Student: The target is a tetratricopeptide protein from an unclassified Pseudanabaena.

Target sequence: MGEALLKLENYSEAETKIQESLVISQEINFKELIADSFKALAAIAHQTNQPQLALTHCQAALSVSQELGIPLVKDCEELLAKIQDDLESV

Starting Fv, numbered sequentially along each chain: VH: EVQLVESGGGLVQPGGSLRLSCAASGYTFSKGIMNWVRQAPGKGLEWVGDILIKKGKTNYNQNFKDRFTISRDKSKNTAYLQMNSLRAEDTAVYYCARDLIVGPDGGDFDYWGQGTLVTVSS VL: DIQMTQSPSSLSASVGDRVTITCRASESFRLYLGNSVNWFQQKPGKAPKLLIYSTSKLQSGVPSRFSGSGSGTDFTLTISSLQPEDFATYYCHQERLGLVAFGQGTKVEIK

Folding the sequences together gives this model.
Amino acid sequence: MGEALLKLENYSEAETKIQESLVISQEINFKELIADSFKALAAIAHQTNQPQLALTHCQAALSVSQELGIPLVKDCEELLAKIQDDLESV
Amino acid sequence: EVQLVESGGGLVQPGGSLRLSCAASGYTFSKGIMNWVRQAPGKGLEWVGDILIKKGKTNYNQNFKDRFTISRDKSKNTAYLQMNSLRAEDTAVYYCARDLIVGPDGGDFDYWGQGTLVTVSS
Amino acid sequence: DIQMTQSPSSLSASVGDRVTITCRASESFRLYLGNSVNWFQQKPGKAPKLLIYSTSKLQSGVPSRFSGSGSGTDFTLTISSLQPEDFATYYCHQERLGLVAFGQGTKVEIK
């Protein structure tokens, strides 16, 4: 749901759904869903001109993904590079 | 010193269009995000949208996305708000306010212009 | 939709009083980790001025009588000893979600 809303650029609805997912995943300690949720929040923050917030969420997603050793690590690294480009001067 | 100066406000009829400008000085324009915020008479602040100056990427309050367009000209250190299909409820003082991306010696919206009044009246 | 609700909508106080203004984010923010708010002062006919950012950090040049606190959905601006120049309207603002929202404002009047 959240990913499809991102593709439609409906960021307000996407963020709400992703935050609901994050809360549930934290309540049941489902770490893979936690990582997915933080990565999705980072993508929203990046697209909505909040690069510092995007960095915070992306680093959280990367940390959990690395702990788990899951393929999401590469996606987080790619997003991190884009966020860092926004934070650096031209 | 950082300065933001809005211009282009005035009286316009419903259905009309108006383009506001925000001239920035005193900092590296390309390192920032420029916001547009409006305030109807006697009312609170309402965010209109922003633009990442470096890349030109925009983000809008959904209430304005189809009628208002934010842009910039880096060579003139100026951001713009193009307003179309204006309605009476768009009557407000329009402010620009900046965010800096790097070096948070302060928070977002740390400098504001003086505002420019837009009146939409028949 | 994202809403920031301030309380009270207006207040009157004397010079030297401690003043507290609260800001509540809508329930859609209730579960968001790392919520923070900014606080702005606006005097009649003037642009807003940033007072507090990241919930509790004092903007440069702002008197130390201003302070901010809070977490989750509930945030507070405090003026420890109200001065005559503090007559203004105060707005909270959420900085940490894909949207930008301002509270409706709290008008502070000096008795």

Tutor: All structures and outcomes here are computed predictions, untested by experiment.

Student: What does VH P104F + VH D105G + VL L31M do?

Tutor: Predicted affinity is lower. Neither this candidate nor the starting design settles into a reliable pose, so contacts cannot explain the loss. The starting design remains our template.

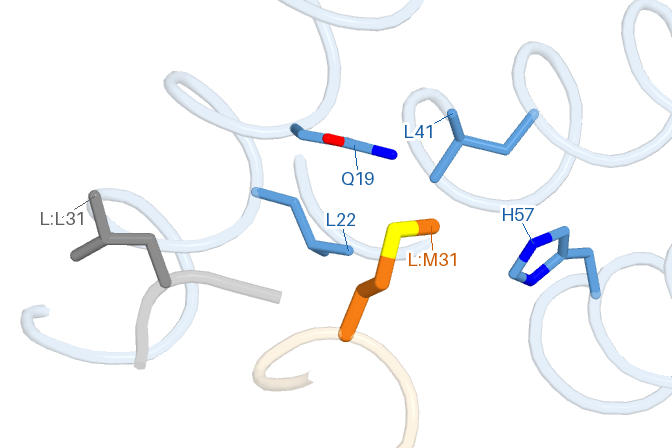
VL L31M near target Q19, L22, L41 and H57, with the old binder laid onto the new pose, the old side chain gray, the new one orange and target residues blue. In every panel, a dashed line is a polar contact in that particular model; the description keeps to bonds found in a majority of the models.

Student: And VH P104F alone?

Tutor: It is predicted to be neutral. An aromatic ring replaces proline in CDR-H3, but the pose is still uncertain, and we keep the template.

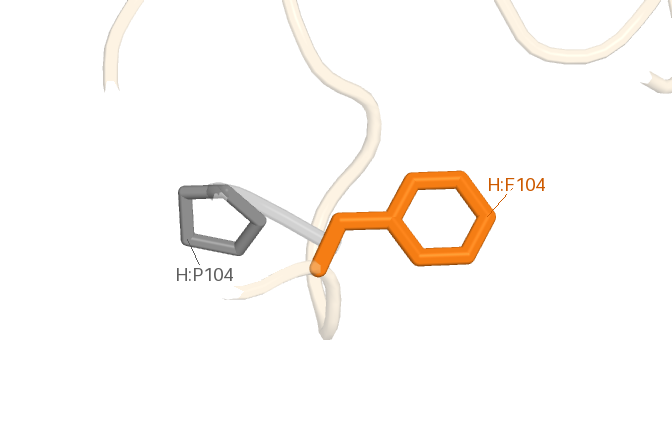
VH P104F, with no target residue near enough to draw.

Student: How about VH I51L + VH L52R + VL L97Y?

Tutor: The modelled interaction gets weaker. These substitutions in CDR-H2 and CDR-L3 also leave the placement unresolved, so I can't single out a cause.

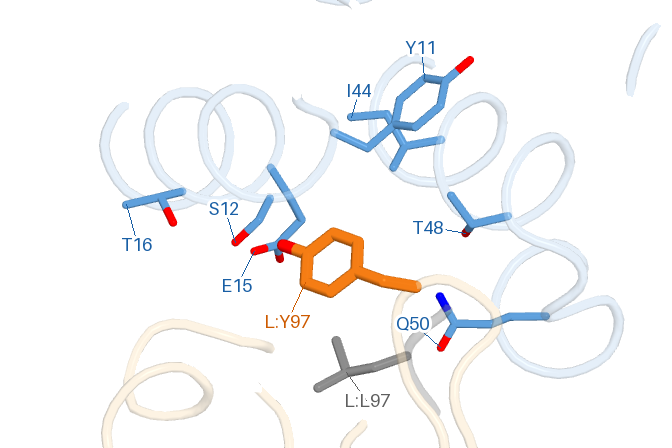
VL L97Y near target E15, I44 and T48, with the old binder laid onto the new pose.

Student: What happens with VH K57R + VH G103Y + VL L31M?

Tutor: That is a predicted gain, and it becomes the template. A defined pose now appears. VH R57, in CDR-H2, forms a salt bridge with target D86, hydrogen-bonds to target N49 and the H46 backbone, and lies against target H46 and Q47. Arginine's broad, charged tip can serve several partners at once. VL M31, in CDR-L1, rests on target V23, while VH Y103 makes no lasting contact. The arginine looks important, but this candidate doesn't separate the substitutions.

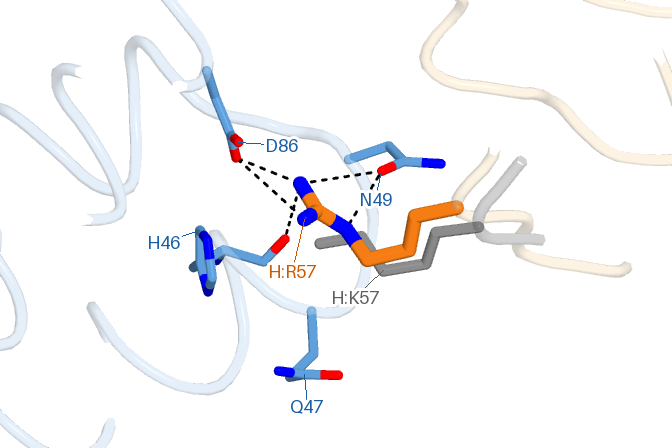
VH K57R with target H46, Q47, N49 and D86.

Student: What about VH K31Q, in CDR-H1?

Tutor: Predicted affinity is essentially unchanged. The lysine had no stable partner, whereas glutamine meets target S89, and VL Y32 picks up target F38. These additions apparently count for little, and the substitution isn't kept.

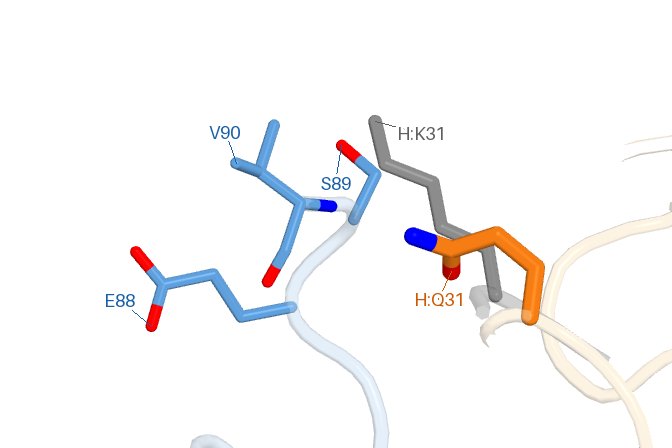
VH K31Q beside target E88, S89 and V90.

Student: And VH S30R + VH R57I + VL L97I?

Tutor: The combination is predicted to be deleterious. The antibody adopts a different pose. VH I57 lies against target N49 and P51, but its hydrocarbon side chain cannot reproduce arginine's salt bridge or hydrogen bonds. VL L97 sat against target E15, L41, I44, A45 and L53, while isoleucine ends up at target T56. VH position 30 stays unengaged. Either disrupted site could account for the loss.

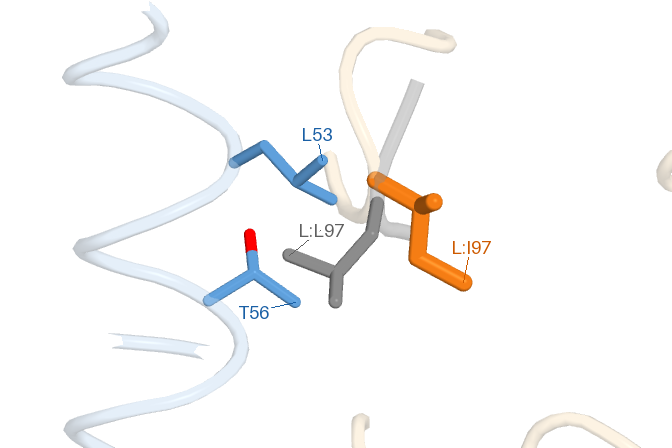
VL L97I with target L53 and T56, the old binder laid onto the new pose.

Student: How does VH R57P + VL R96N + VL L99F fare?

Tutor: Predicted affinity is much lower, and no dependable pose remains. The template's salt bridges from VH R57 to target D86 and from VL R96 to target E15 both need a positive charge that the replacements lack. Proline also has no backbone NH to donate. VL L99 only grazed target S12, so I suspect the arginines matter more, though nothing here isolates them.

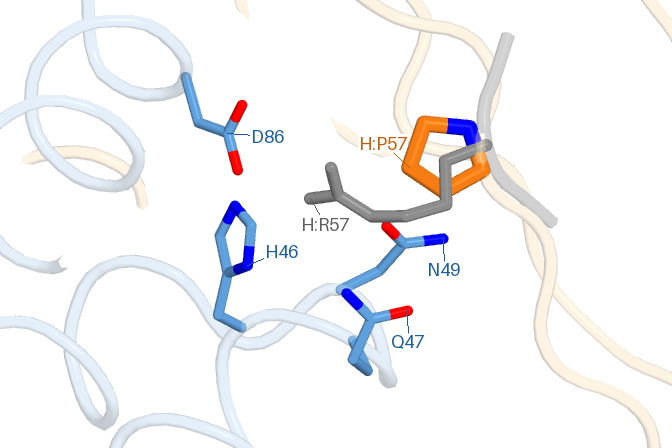
VH R57P near target H46, Q47, N49 and D86, with the candidate laid onto the template's pose.

Student: What does reversing a charge with VL E95R do?

Tutor: The modelled interaction gets stronger, so we carry it forward. In CDR-L3, glutamate only brushed target Q50, whereas the longer arginine lies against it. Positive charge may also suit this acidic target. The gain comes despite lost packing between VH L52 and target D86, VH I101 and target P51, and VL L97 and target L53.

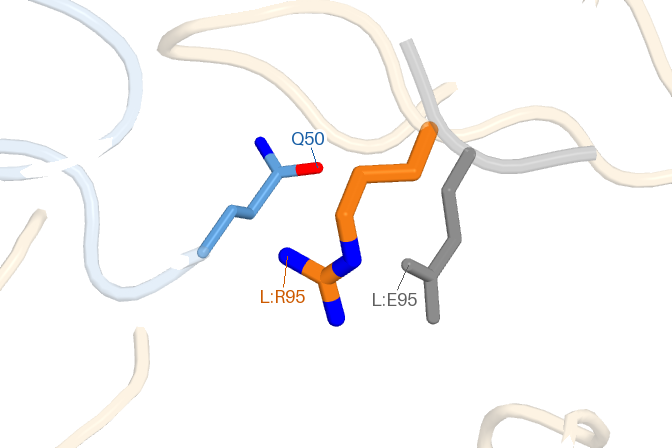
VL E95R with target Q50.

Student: What about VH S30Q + VH P104F + VH D108N?

Tutor: Together they are predicted to be beneficial, and they join the template. VH P104 had no consistent contact, but phenylalanine spreads across target Q52, L53 and T56, a helical surface that a flat, nonpolar ring can cover. VH Q30 gives up serine's faint touch on target V90, and VH position 108 engages nothing before or after.

Student: Wasn't VH P104F neutral earlier?

Tutor: It was, in a design without a settled pose. The ring may help only once other residues position the loop. That remains an inference, since the accompanying substitutions, including the removal of a negative charge, could also contribute.

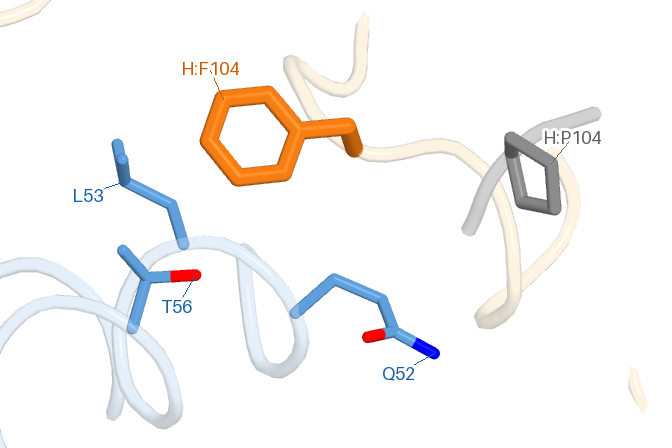
VH P104F with target Q52, L53 and T56, the old binder laid onto the new pose.

Student: And VH Y103K, next door?

Tutor: It gives a predicted loss. Both side chains merely skim target Q52, and the candidate even adds contacts from VH K54 to target V90 and from VL Y32 to target E15. Contacts don't explain this result. Tyrosine may support the shape of CDR-H3, and it stays.

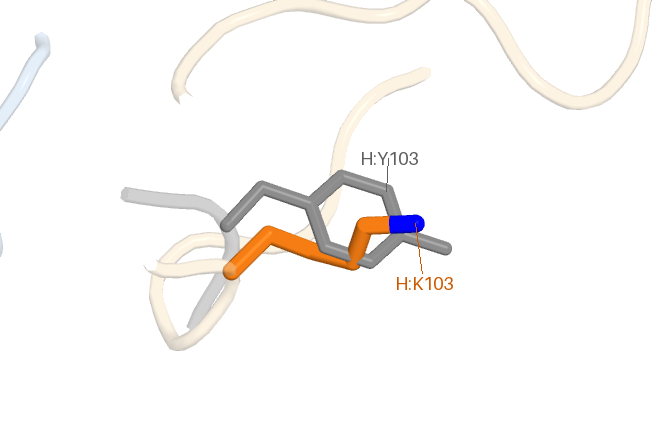
VH Y103K, with no target residue within drawing range.

Student: What if we go back to lysine with VH R57K?

Tutor: The modelled interaction gets much weaker. Lysine keeps the salt bridge with target D86, the backbone hydrogen bonds involving target H46 and N49, and the packing on target Q47. However, it loses the other hydrogen bond to N49 and trades packing on H46 for a hydrogen bond. Nearby, VH K55 swaps packing on target D85 for a salt bridge with D86. Since this is a lone substitution, charge alone seems insufficient: arginine's flat shape and extra hydrogen-bond donors probably matter.

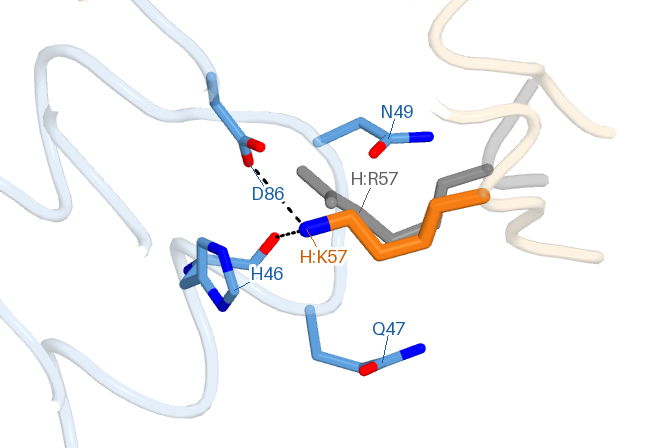
VH R57K among target H46, Q47, N49 and D86.

Student: How does VH K54N + VH Y103K + VL Y32E turn out?

Tutor: Predicted affinity is lower. VH K54 hydrogen-bonded to the backbone of target D85 and E88, while the shorter asparagine engages target S89. VL Y32 lay against target L22, and glutamate leaves that nonpolar contact, only just reaching target H57. VH K103 has no lasting partner, and a new salt bridge from VH K65 to target E9 doesn't compensate. Because VH Y103K was already unfavorable alone, the other substitutions' effects are uncertain.

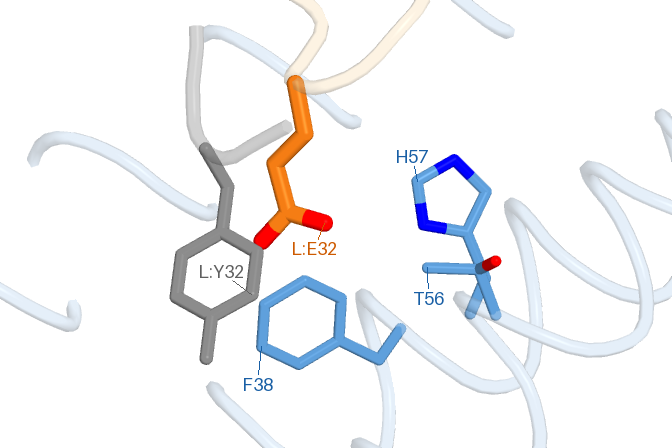
VL Y32E near target F38, T56 and H57, with the old binder laid onto the new pose.

Student: What about VL F29V + VL Y32N + VL L97S?

Tutor: That is a large predicted loss. Serine at VL 97 hydrogen-bonds to target E15, but gives up leucine's packing on target I44 and A45 and the backbone pairing with target S12. VL N32 only grazes the target L22 that tyrosine covered, and VL V29 loses phenylalanine's light touch on target E15 and Q19. VH K54 and K55 gain salt bridges to target D85 and D86, yet these apparently can't replace the nonpolar contact lost as the side chains shrink.

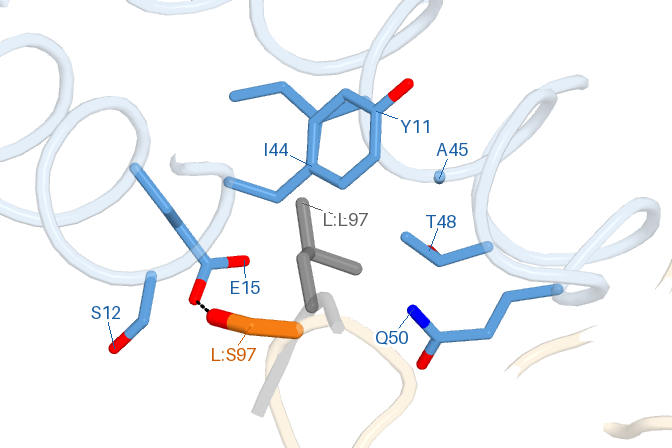
VL L97S with target S12, E15, I44 and A45.

Student: And VH D50T + VH K54L + VH R57K?

Tutor: Predicted affinity falls sharply, and the pose becomes unreliable. In the template, VH D50 hydrogen-bonds to target N49, which the shorter threonine may not reach. Leucine cannot donate VH K54's hydrogen bonds to the target backbone. Still, VH R57K caused a large loss alone, so we can't assign the others a share.

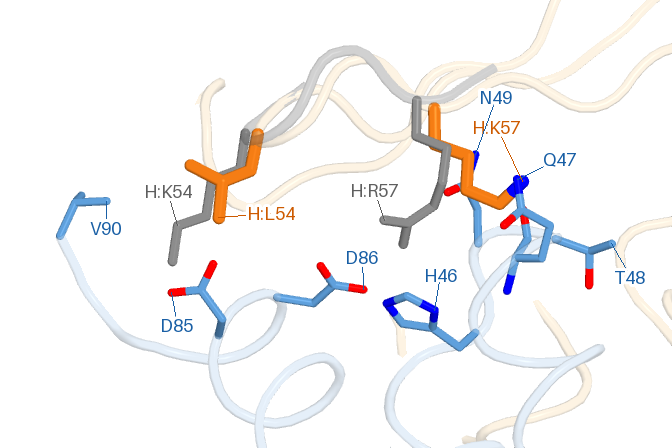
VH R57K + VH K54L near target H46, N49, D85 and D86, with the candidate laid onto the template's pose.

Student: What does VH R57S + VH V102T + VL R95T do?

Tutor: It is predicted to be strongly deleterious, again without a trustworthy pose. Serine lacks the reach and charge of VH R57. Threonine replaces VL R95, which in this template hydrogen-bonds to target Q50 and the T48 backbone. VH V102 had only a marginal contact with target Q52, so removing the arginines is the likelier cause.

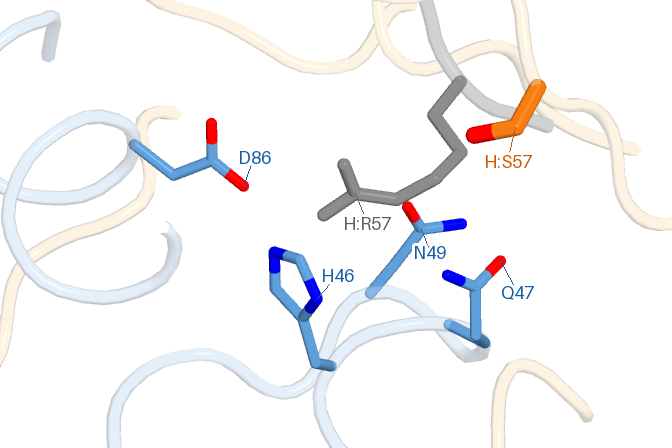
VH R57S with target H46, Q47, N49 and D86.

Student: Which design is best overall?

Tutor: The template carrying VH S30Q + K57R + G103Y + P104F + D108N and VL L31M + E95R. Its predicted affinity is far higher than the starting design's, though the modelled interface is only moderately certain.

Its sequence: VH: EVQLVESGGGLVQPGGSLRLSCAASGYTFQKGIMNWVRQAPGKGLEWVGDILIKKGRTNYNQNFKDRFTISRDKSKNTAYLQMNSLRAEDTAVYYCARDLIVYFDGGNFDYWGQGTLVTVSS VL: DIQMTQSPSSLSASVGDRVTITCRASESFRMYLGNSVNWFQQKPGKAPKLLIYSTSKLQSGVPSRFSGSGSGTDFTLTISSLQPEDFATYYCHQRRLGLVAFGQGTKVEIK

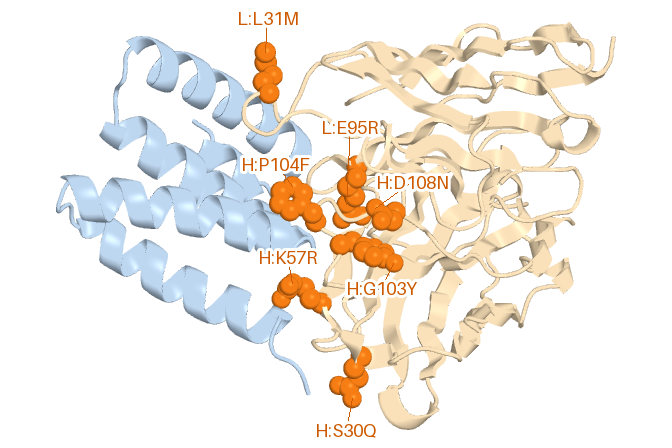
The whole final complex, with the target pale blue, the binder pale orange and side chains that differ from the start as orange spheres.

Student: So what does this target want from a binder?

Tutor: The predictions most clearly favor arginine at VH 57, linking target H46, N49 and D86. Single substitutions also support arginine over glutamate at VL 95, beside target Q50, and tyrosine over lysine at VH 103, despite its minimal contact.

With less direct evidence, they favor polar partners nearby: VH D50 for target N49, VH K54 and K55 around target D85, and VL R30 and R96 for target E15. Sizeable hydrophobic side chains suit the helical surfaces, with VL L97 on target I44 and A45, VL M31 and Y32 on target V23 and L22, and VH F104 on target L53 and its neighbors.

They argue against replacing VH R57, even with lysine, and against shrinking the light chain's hydrophobic residues together. Extra peripheral contacts or salt bridges don't by themselves bring higher predicted affinity.